# Minibinder variants against a surface-adhesin protein E-like domain

The target was a surface-adhesin protein E-like domain-containing protein from Pseudomonadota.

Target sequence: MKKLFLILLLSTVMFSSTLSAEWTKVNKDEDGNTNYIDFENIRKIDGYVYWWVLSDILKPTLQGHLSSKTYNQGDCKLFRIKYLSWVFYTEPMGAGIGDSGFPENPEWNSPPPGTIMENILKIVCSG

Starting binder: MDIKEIVKELKEQLKEVAKVNPSSKKLVKYYEKQLDEVLKKYGNDKGPTKKGLIALEFIELQIENLKKSVKN

All structures and binding effects described here were computed, not measured in a laboratory.

## 1. K50H and K71N

The swaps K50H and K71N left predicted binding about the same, so the starting design remained the reference. In the binder's third helix, His50 replaced a salt bridge to target Asp99 with a hydrogen bond. In the tail, Asn71 kept the backbone hydrogen bond to target Lys28. Neither positive charge appeared essential.

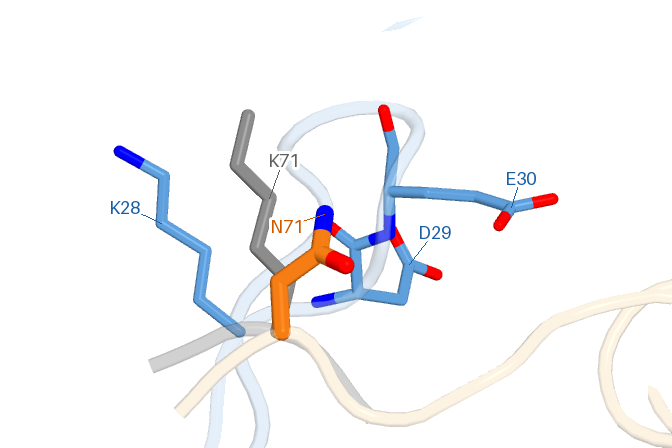
K71N near target Lys28, Asp29 and Glu30, with the old side chain gray, the new one orange and target residues blue. Throughout, dashed lines are the polar contacts of just the one model drawn; a bond that most other predictions lack is treated as absent in the text.

## 2. E57Q and K68E

With E57Q and K68E, predicted binding was essentially unchanged. Gln57, in the third helix, preserved hydrogen bonds to target Thr61 and His65 and added bonding to Gln63, suggesting that a neutral amide could serve here. Glu68 gave up the tail's salt bridges to target Asp29 and Asp31 and brought a like charge near Asp29, at no evident net cost.

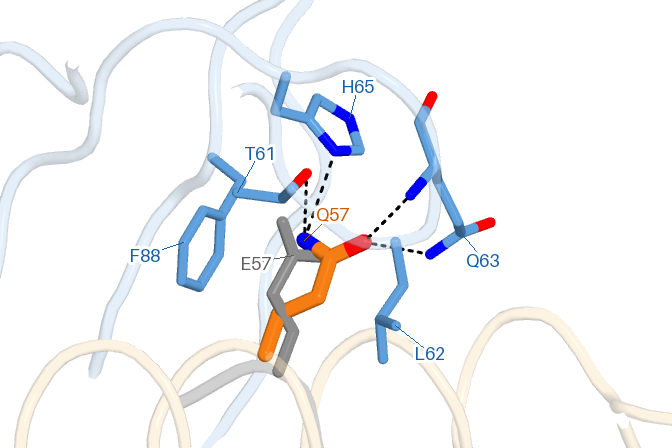
E57Q with target Thr61, Gln63, His65 and Phe88.

## 3. E57M and K71S

Combining E57M with K71S was predicted to weaken binding greatly. Met57 lay against the same target residues as the glutamate, but its nonpolar side chain lost the hydrogen bonds to Thr61 and His65. Ser71 lost the backbone link to target Lys28. Either loss could have contributed.

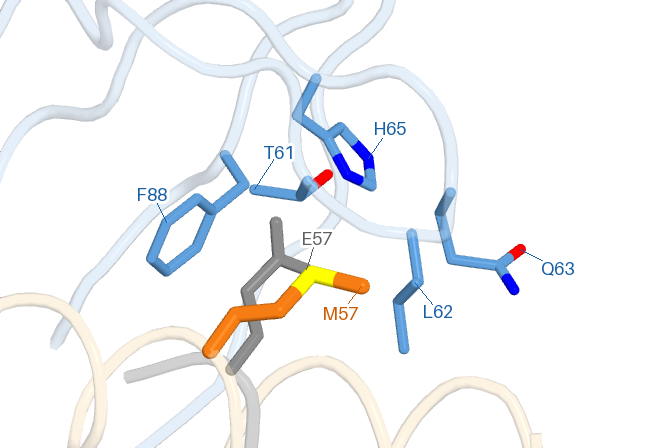
E57M with target Thr61, Gln63, His65 and Phe88.

## 4. E37Y, K41A and L61A

The candidate carrying E37Y, K41A and L61A showed little change in predicted binding. In the second helix, Tyr37 exchanged a hydrogen bond to target Asn105 for contact with Glu104, while Ala41 lost the salt bridge to that glutamate. Ala61 no longer reached target Phe88. These interactions seemed dispensable, unless gains such as binder Tyr30 meeting target Pro106 offset them.

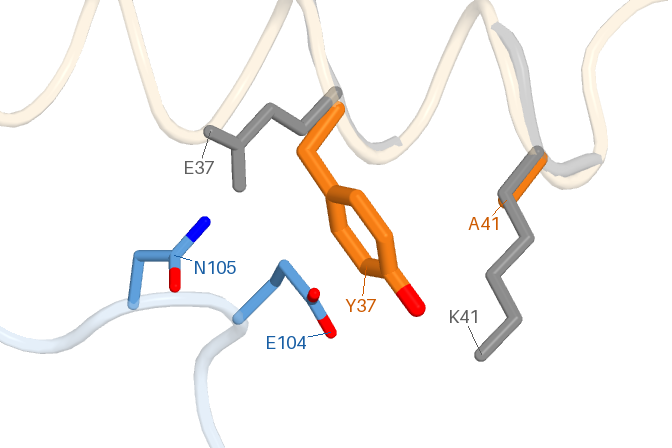
E37Y and K41A beside target Glu104 and Asn105.

## 5. E37Q and F58L

Predicted binding was weaker with E37Q and F58L. Gln37 retained the hydrogen bond to target Asn105. In the third helix, Phe58 had nestled against target Thr70, Tyr83, Trp86 and Phe88, whereas Leu58 reached only Trp86. Poorer filling of this aromatic patch was the likelier cause.

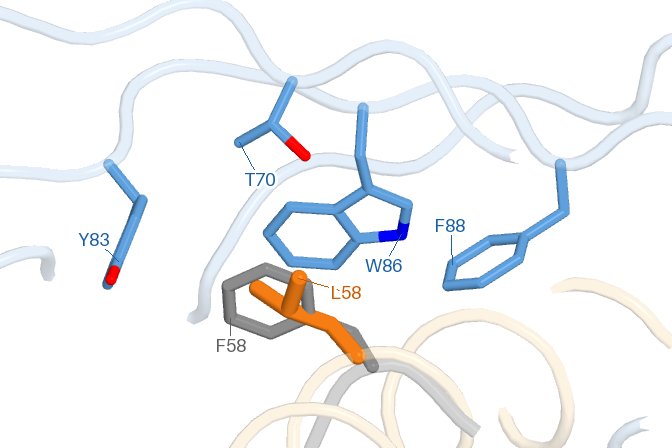
F58L with target Thr70, Tyr83, Trp86 and Phe88.

## 6. L14F and E37K

L14F and E37K together were predicted to diminish binding. Position 14, in the first helix, made no lasting target contact with either side chain. Lys37 lost the bond to target Asn105, as Tyr37 had without penalty. Binder Gln62 also lost its bond to target Tyr83, and Asn65 left target Ile116. The bulkier Phe14 may have disturbed helix packing, but the swaps were not tested separately.

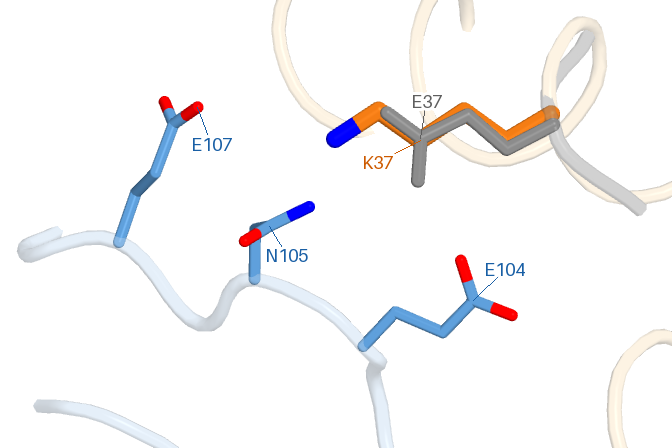
E37K near target Glu104, Asn105 and Glu107.

## 7. K41N and E57M

Predicted binding was much weaker for K41N with E57M. Asn41 lost the salt bridge to target Glu104, a loss tolerated in candidate 4. Met57 again lacked hydrogen bonds to target Thr61 and His65. Its recurrence with a different partner swap pointed to a need for polar bonding at position 57.

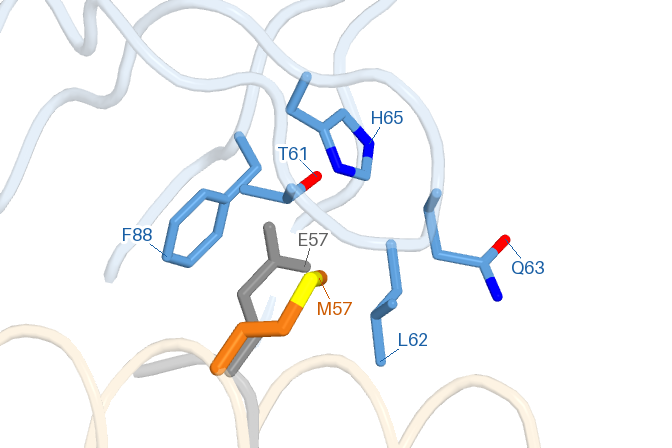
E57M among target Thr61, Leu62, Gln63 and His65.

## 8. E57V and Q62W

The pair E57V and Q62W was predicted to weaken binding severely. No reliable bound arrangement emerged, so the new contacts were unknown. Valine could not supply Glu57's side-chain hydrogen bonds, and tryptophan added considerable bulk where binder Gln62 had bonded to target Tyr83.

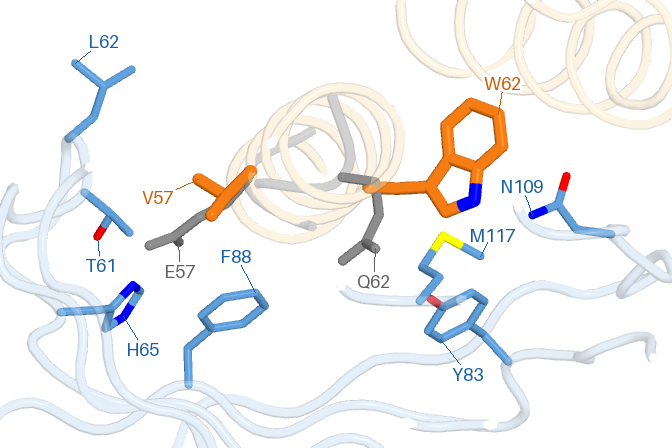
E57V and Q62W with target residues including Thr61, His65, Tyr83 and Phe88.

## 9. V17F, S24A and S69E

V17F, S24A and S69E gave weaker predicted binding. Binder position 17 stayed off the interface, and Ala24, like the serine, touched target Pro112. In the tail, Ser69 had only grazed the target; Glu69 formed a backbone hydrogen bond to target Glu30 but placed like charges together. Repulsion was plausible, although Lys68's charge reversal had been tolerated nearby and the other swaps could have affected the fold.

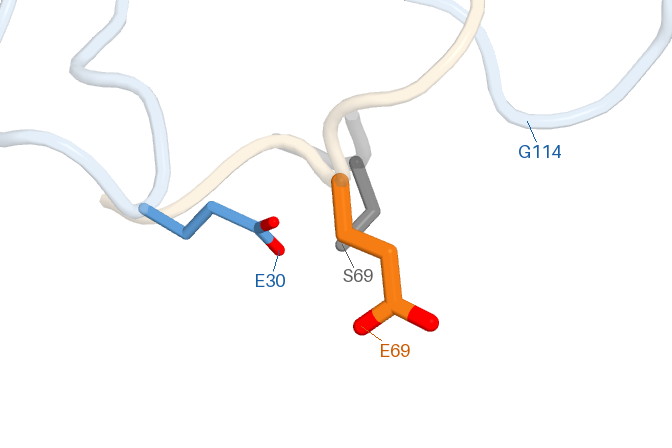
S69E near target Glu30 and Gly114.

## 10. K33R, I54V and S69A

The swaps K33R, I54V and S69A were predicted to strengthen binding, and this candidate became the reference. Arg33, in the second helix, kept the salt bridge to target Glu107. The smaller Val54 maintained contact with target Asp99 and also met Phe88, while Ala69 merely brushed target Gly114. Binder Glu57 gained a hydrogen bond to the backbone of target Gln63, and Tyr30 reached target Pro106. The helices may have seated better, though no single swap could be credited.

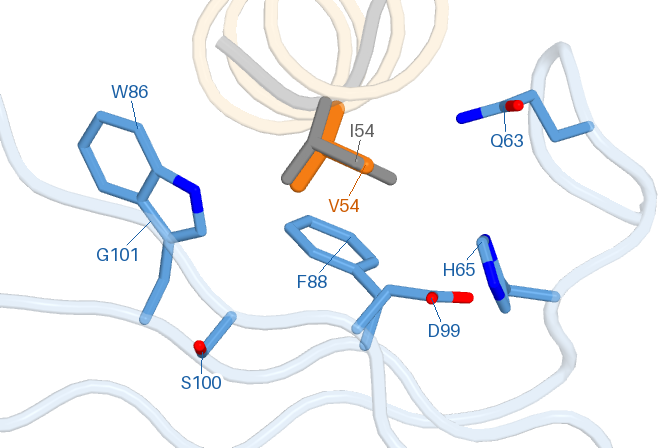
I54V with nearby target residues including Trp86, Phe88 and Asp99.

## 11. L27I and K68S

L27I and K68S made no appreciable difference to predicted binding and were not retained. In the second helix, Ile27 preserved the leucine's contacts with target Asn109, Pro112 and Met117. Ser68 traded salt bridges to target Asp29 and Asp31 for a backbone contact, hydrogen-bonding to target Gly114. Lys68 again appeared replaceable.

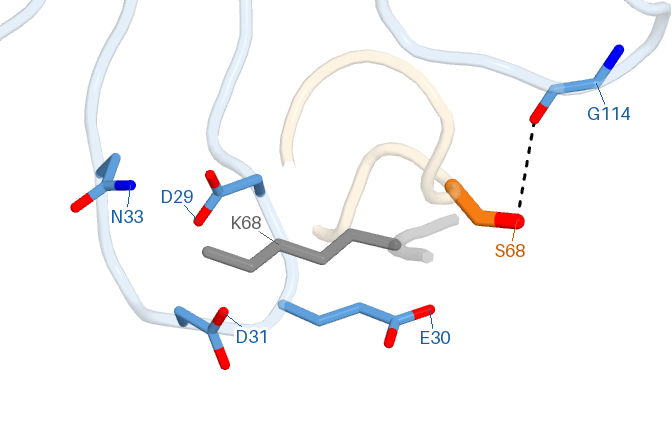
K68S near target Asp29, Asp31 and Gly114.

## 12. F58I and K71S

Introducing F58I and K71S was predicted to diminish binding sharply, and the complex could not be modelled with confidence. Like leucine, isoleucine lacked the ring that had spanned the target's aromatic patch, which probably mattered. However, Ser71 had also appeared in the much weaker predicted binder of candidate 3, so its share remained unresolved.

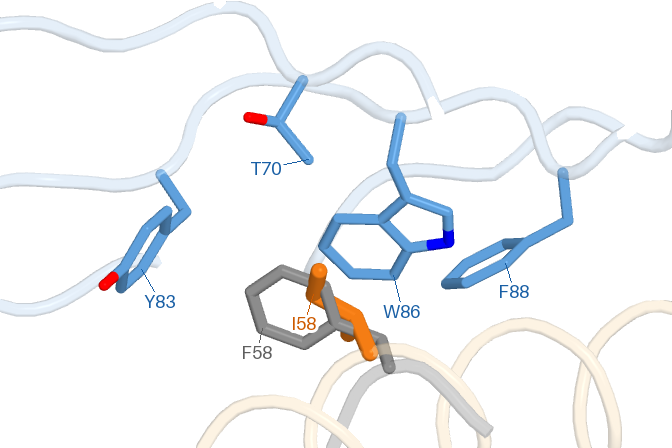
F58I with target Thr70, Tyr83, Trp86 and Phe88.

## 13. R33L and V70M

Predicted binding weakened with R33L and V70M. Leu33 could not form the salt bridge to target Glu107, and Met70, in the tail, lost the valine's hydrophobic contact with target Ile116. Neither new side chain engaged the target consistently, so either loss might have been responsible.

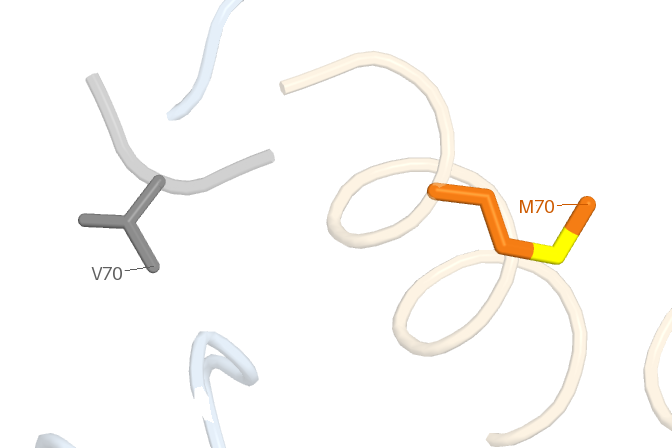
V70M, with the old binder overlaid on the new pose and no target residue near enough to draw.

## 14. Y31F and E60Q

Y31F and E60Q were predicted to boost binding, making this candidate the new reference. In the second helix, Phe31 rested against target Tyr83, which the tyrosine had scarcely reached. Gln60, in the third helix, had less contact with target Leu62 than the glutamate had, but binder Glu57 gained a further hydrogen bond to target Gln63. Removing the hydroxyl may have improved aromatic packing, and removing a negative charge may have suited this acidic target face.

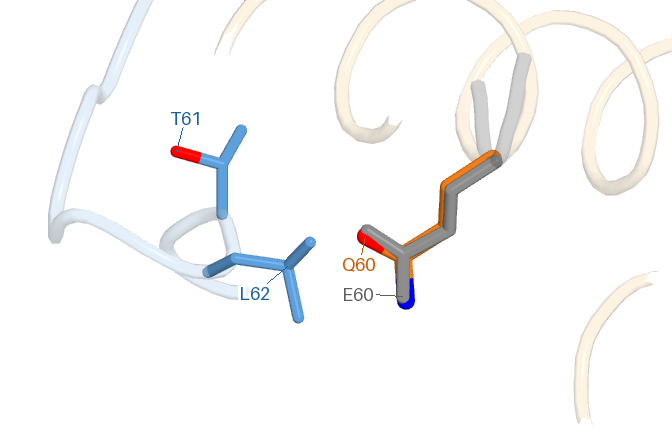
E60Q beside target Thr61 and Leu62.

## 15. L27I, Q62N and E64I

The candidate with L27I, Q62N and E64I had weaker predicted binding. Ile27 kept its contacts, and Ile64, like the glutamate, stayed at the interface's fringe. Asn62 formed a hydrogen bond to target Tyr83, which Gln62 had only skimmed in the reference. Yet binder Phe31 lost its contact with that ring, Tyr30 left target Pro106, and Lys51 lost a bond to the backbone of target Ser100. These losses may have outweighed the new bond.

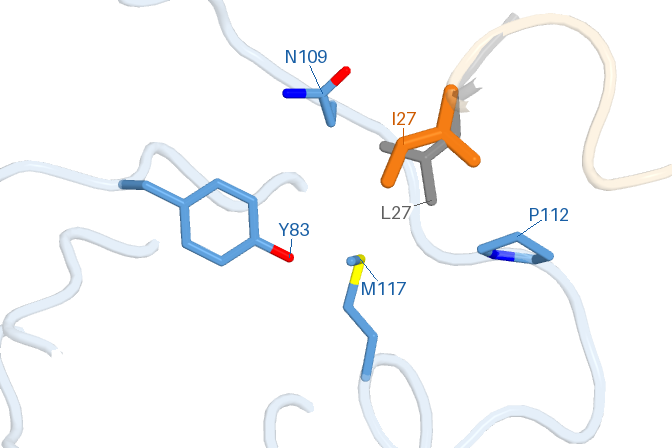
L27I with target Asn109, Pro112 and Met117.

## 16. S24V, E37T and Q62L

S24V, E37T and Q62L were predicted to weaken binding markedly. Val24 still touched target Pro112, Thr37 largely withdrew from target Glu104, and Leu62 gained contact with target Tyr83. Binder Tyr30 lost target Pro106, but the contact changes did not explain so large a decline. Valine and threonine are both relatively poor helix formers and may have destabilized the second helix.

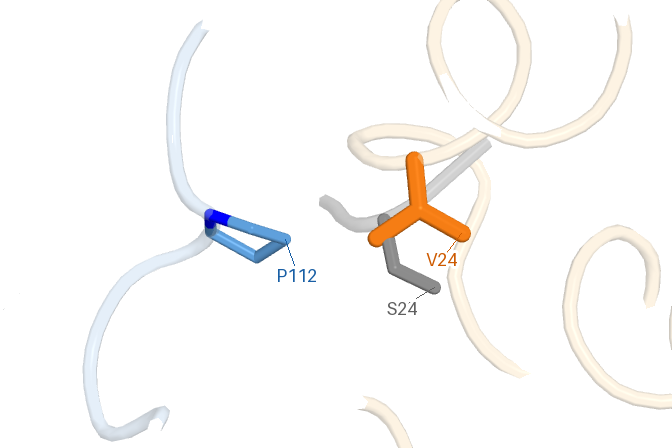
S24V beside target Pro112.

## Final design and target preferences

Candidate 14 was the best design overall, carrying Y31F, K33R, I54V, E60Q and S69A. Its interface was modelled with confidence, and its predicted binding was stronger than that of the starting design.

Final binder: MDIKEIVKELKEQLKEVAKVNPSSKKLVKYFERQLDEVLKKYGNDKGPTKKGLVALEFIQLQIENLKKAVKN

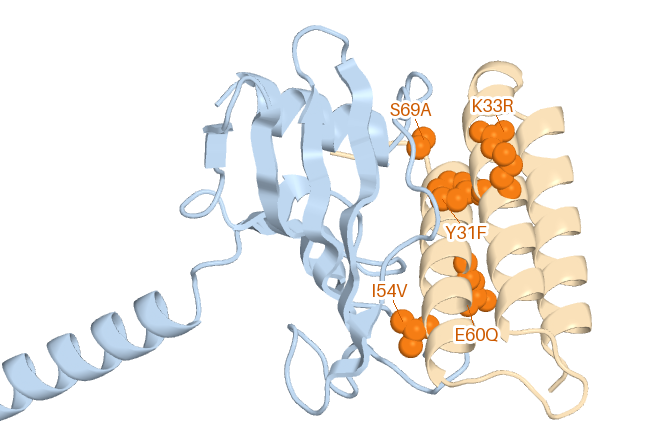
The whole final complex, with the target pale blue, the binder pale orange and side chains changed from the start as orange spheres.

The predictions favored anchoring the binder through positions 57 and 58. Position 57 suited glutamate or glutamine, able to hydrogen-bond to target Thr61, Gln63 and His65. Position 58 suited phenylalanine, covering target Tyr83, Trp86 and Phe88.

Because swaps always came in groups, the surrounding preferences were more tentative. On the binder, they included Phe31 against target Tyr83, a basic residue at 33 facing target Glu107, leucine or isoleucine at 27 against target Pro112 and Met117, and Val70 near target Ile116. Val54, Gln60 and Ala69 accompanied predicted gains, whereas the salt bridges from binder positions 41, 50 and 68 seemed optional.

The predictions argued most clearly against nonpolar side chains at binder position 57 and aliphatic ones at 58. Every candidate that replaced binder Ser24 or Gln62, added phenylalanine to the first helix, or carried Glu69 or Ser71 also had weaker predicted binding, so those changes were best avoided unless tested alone.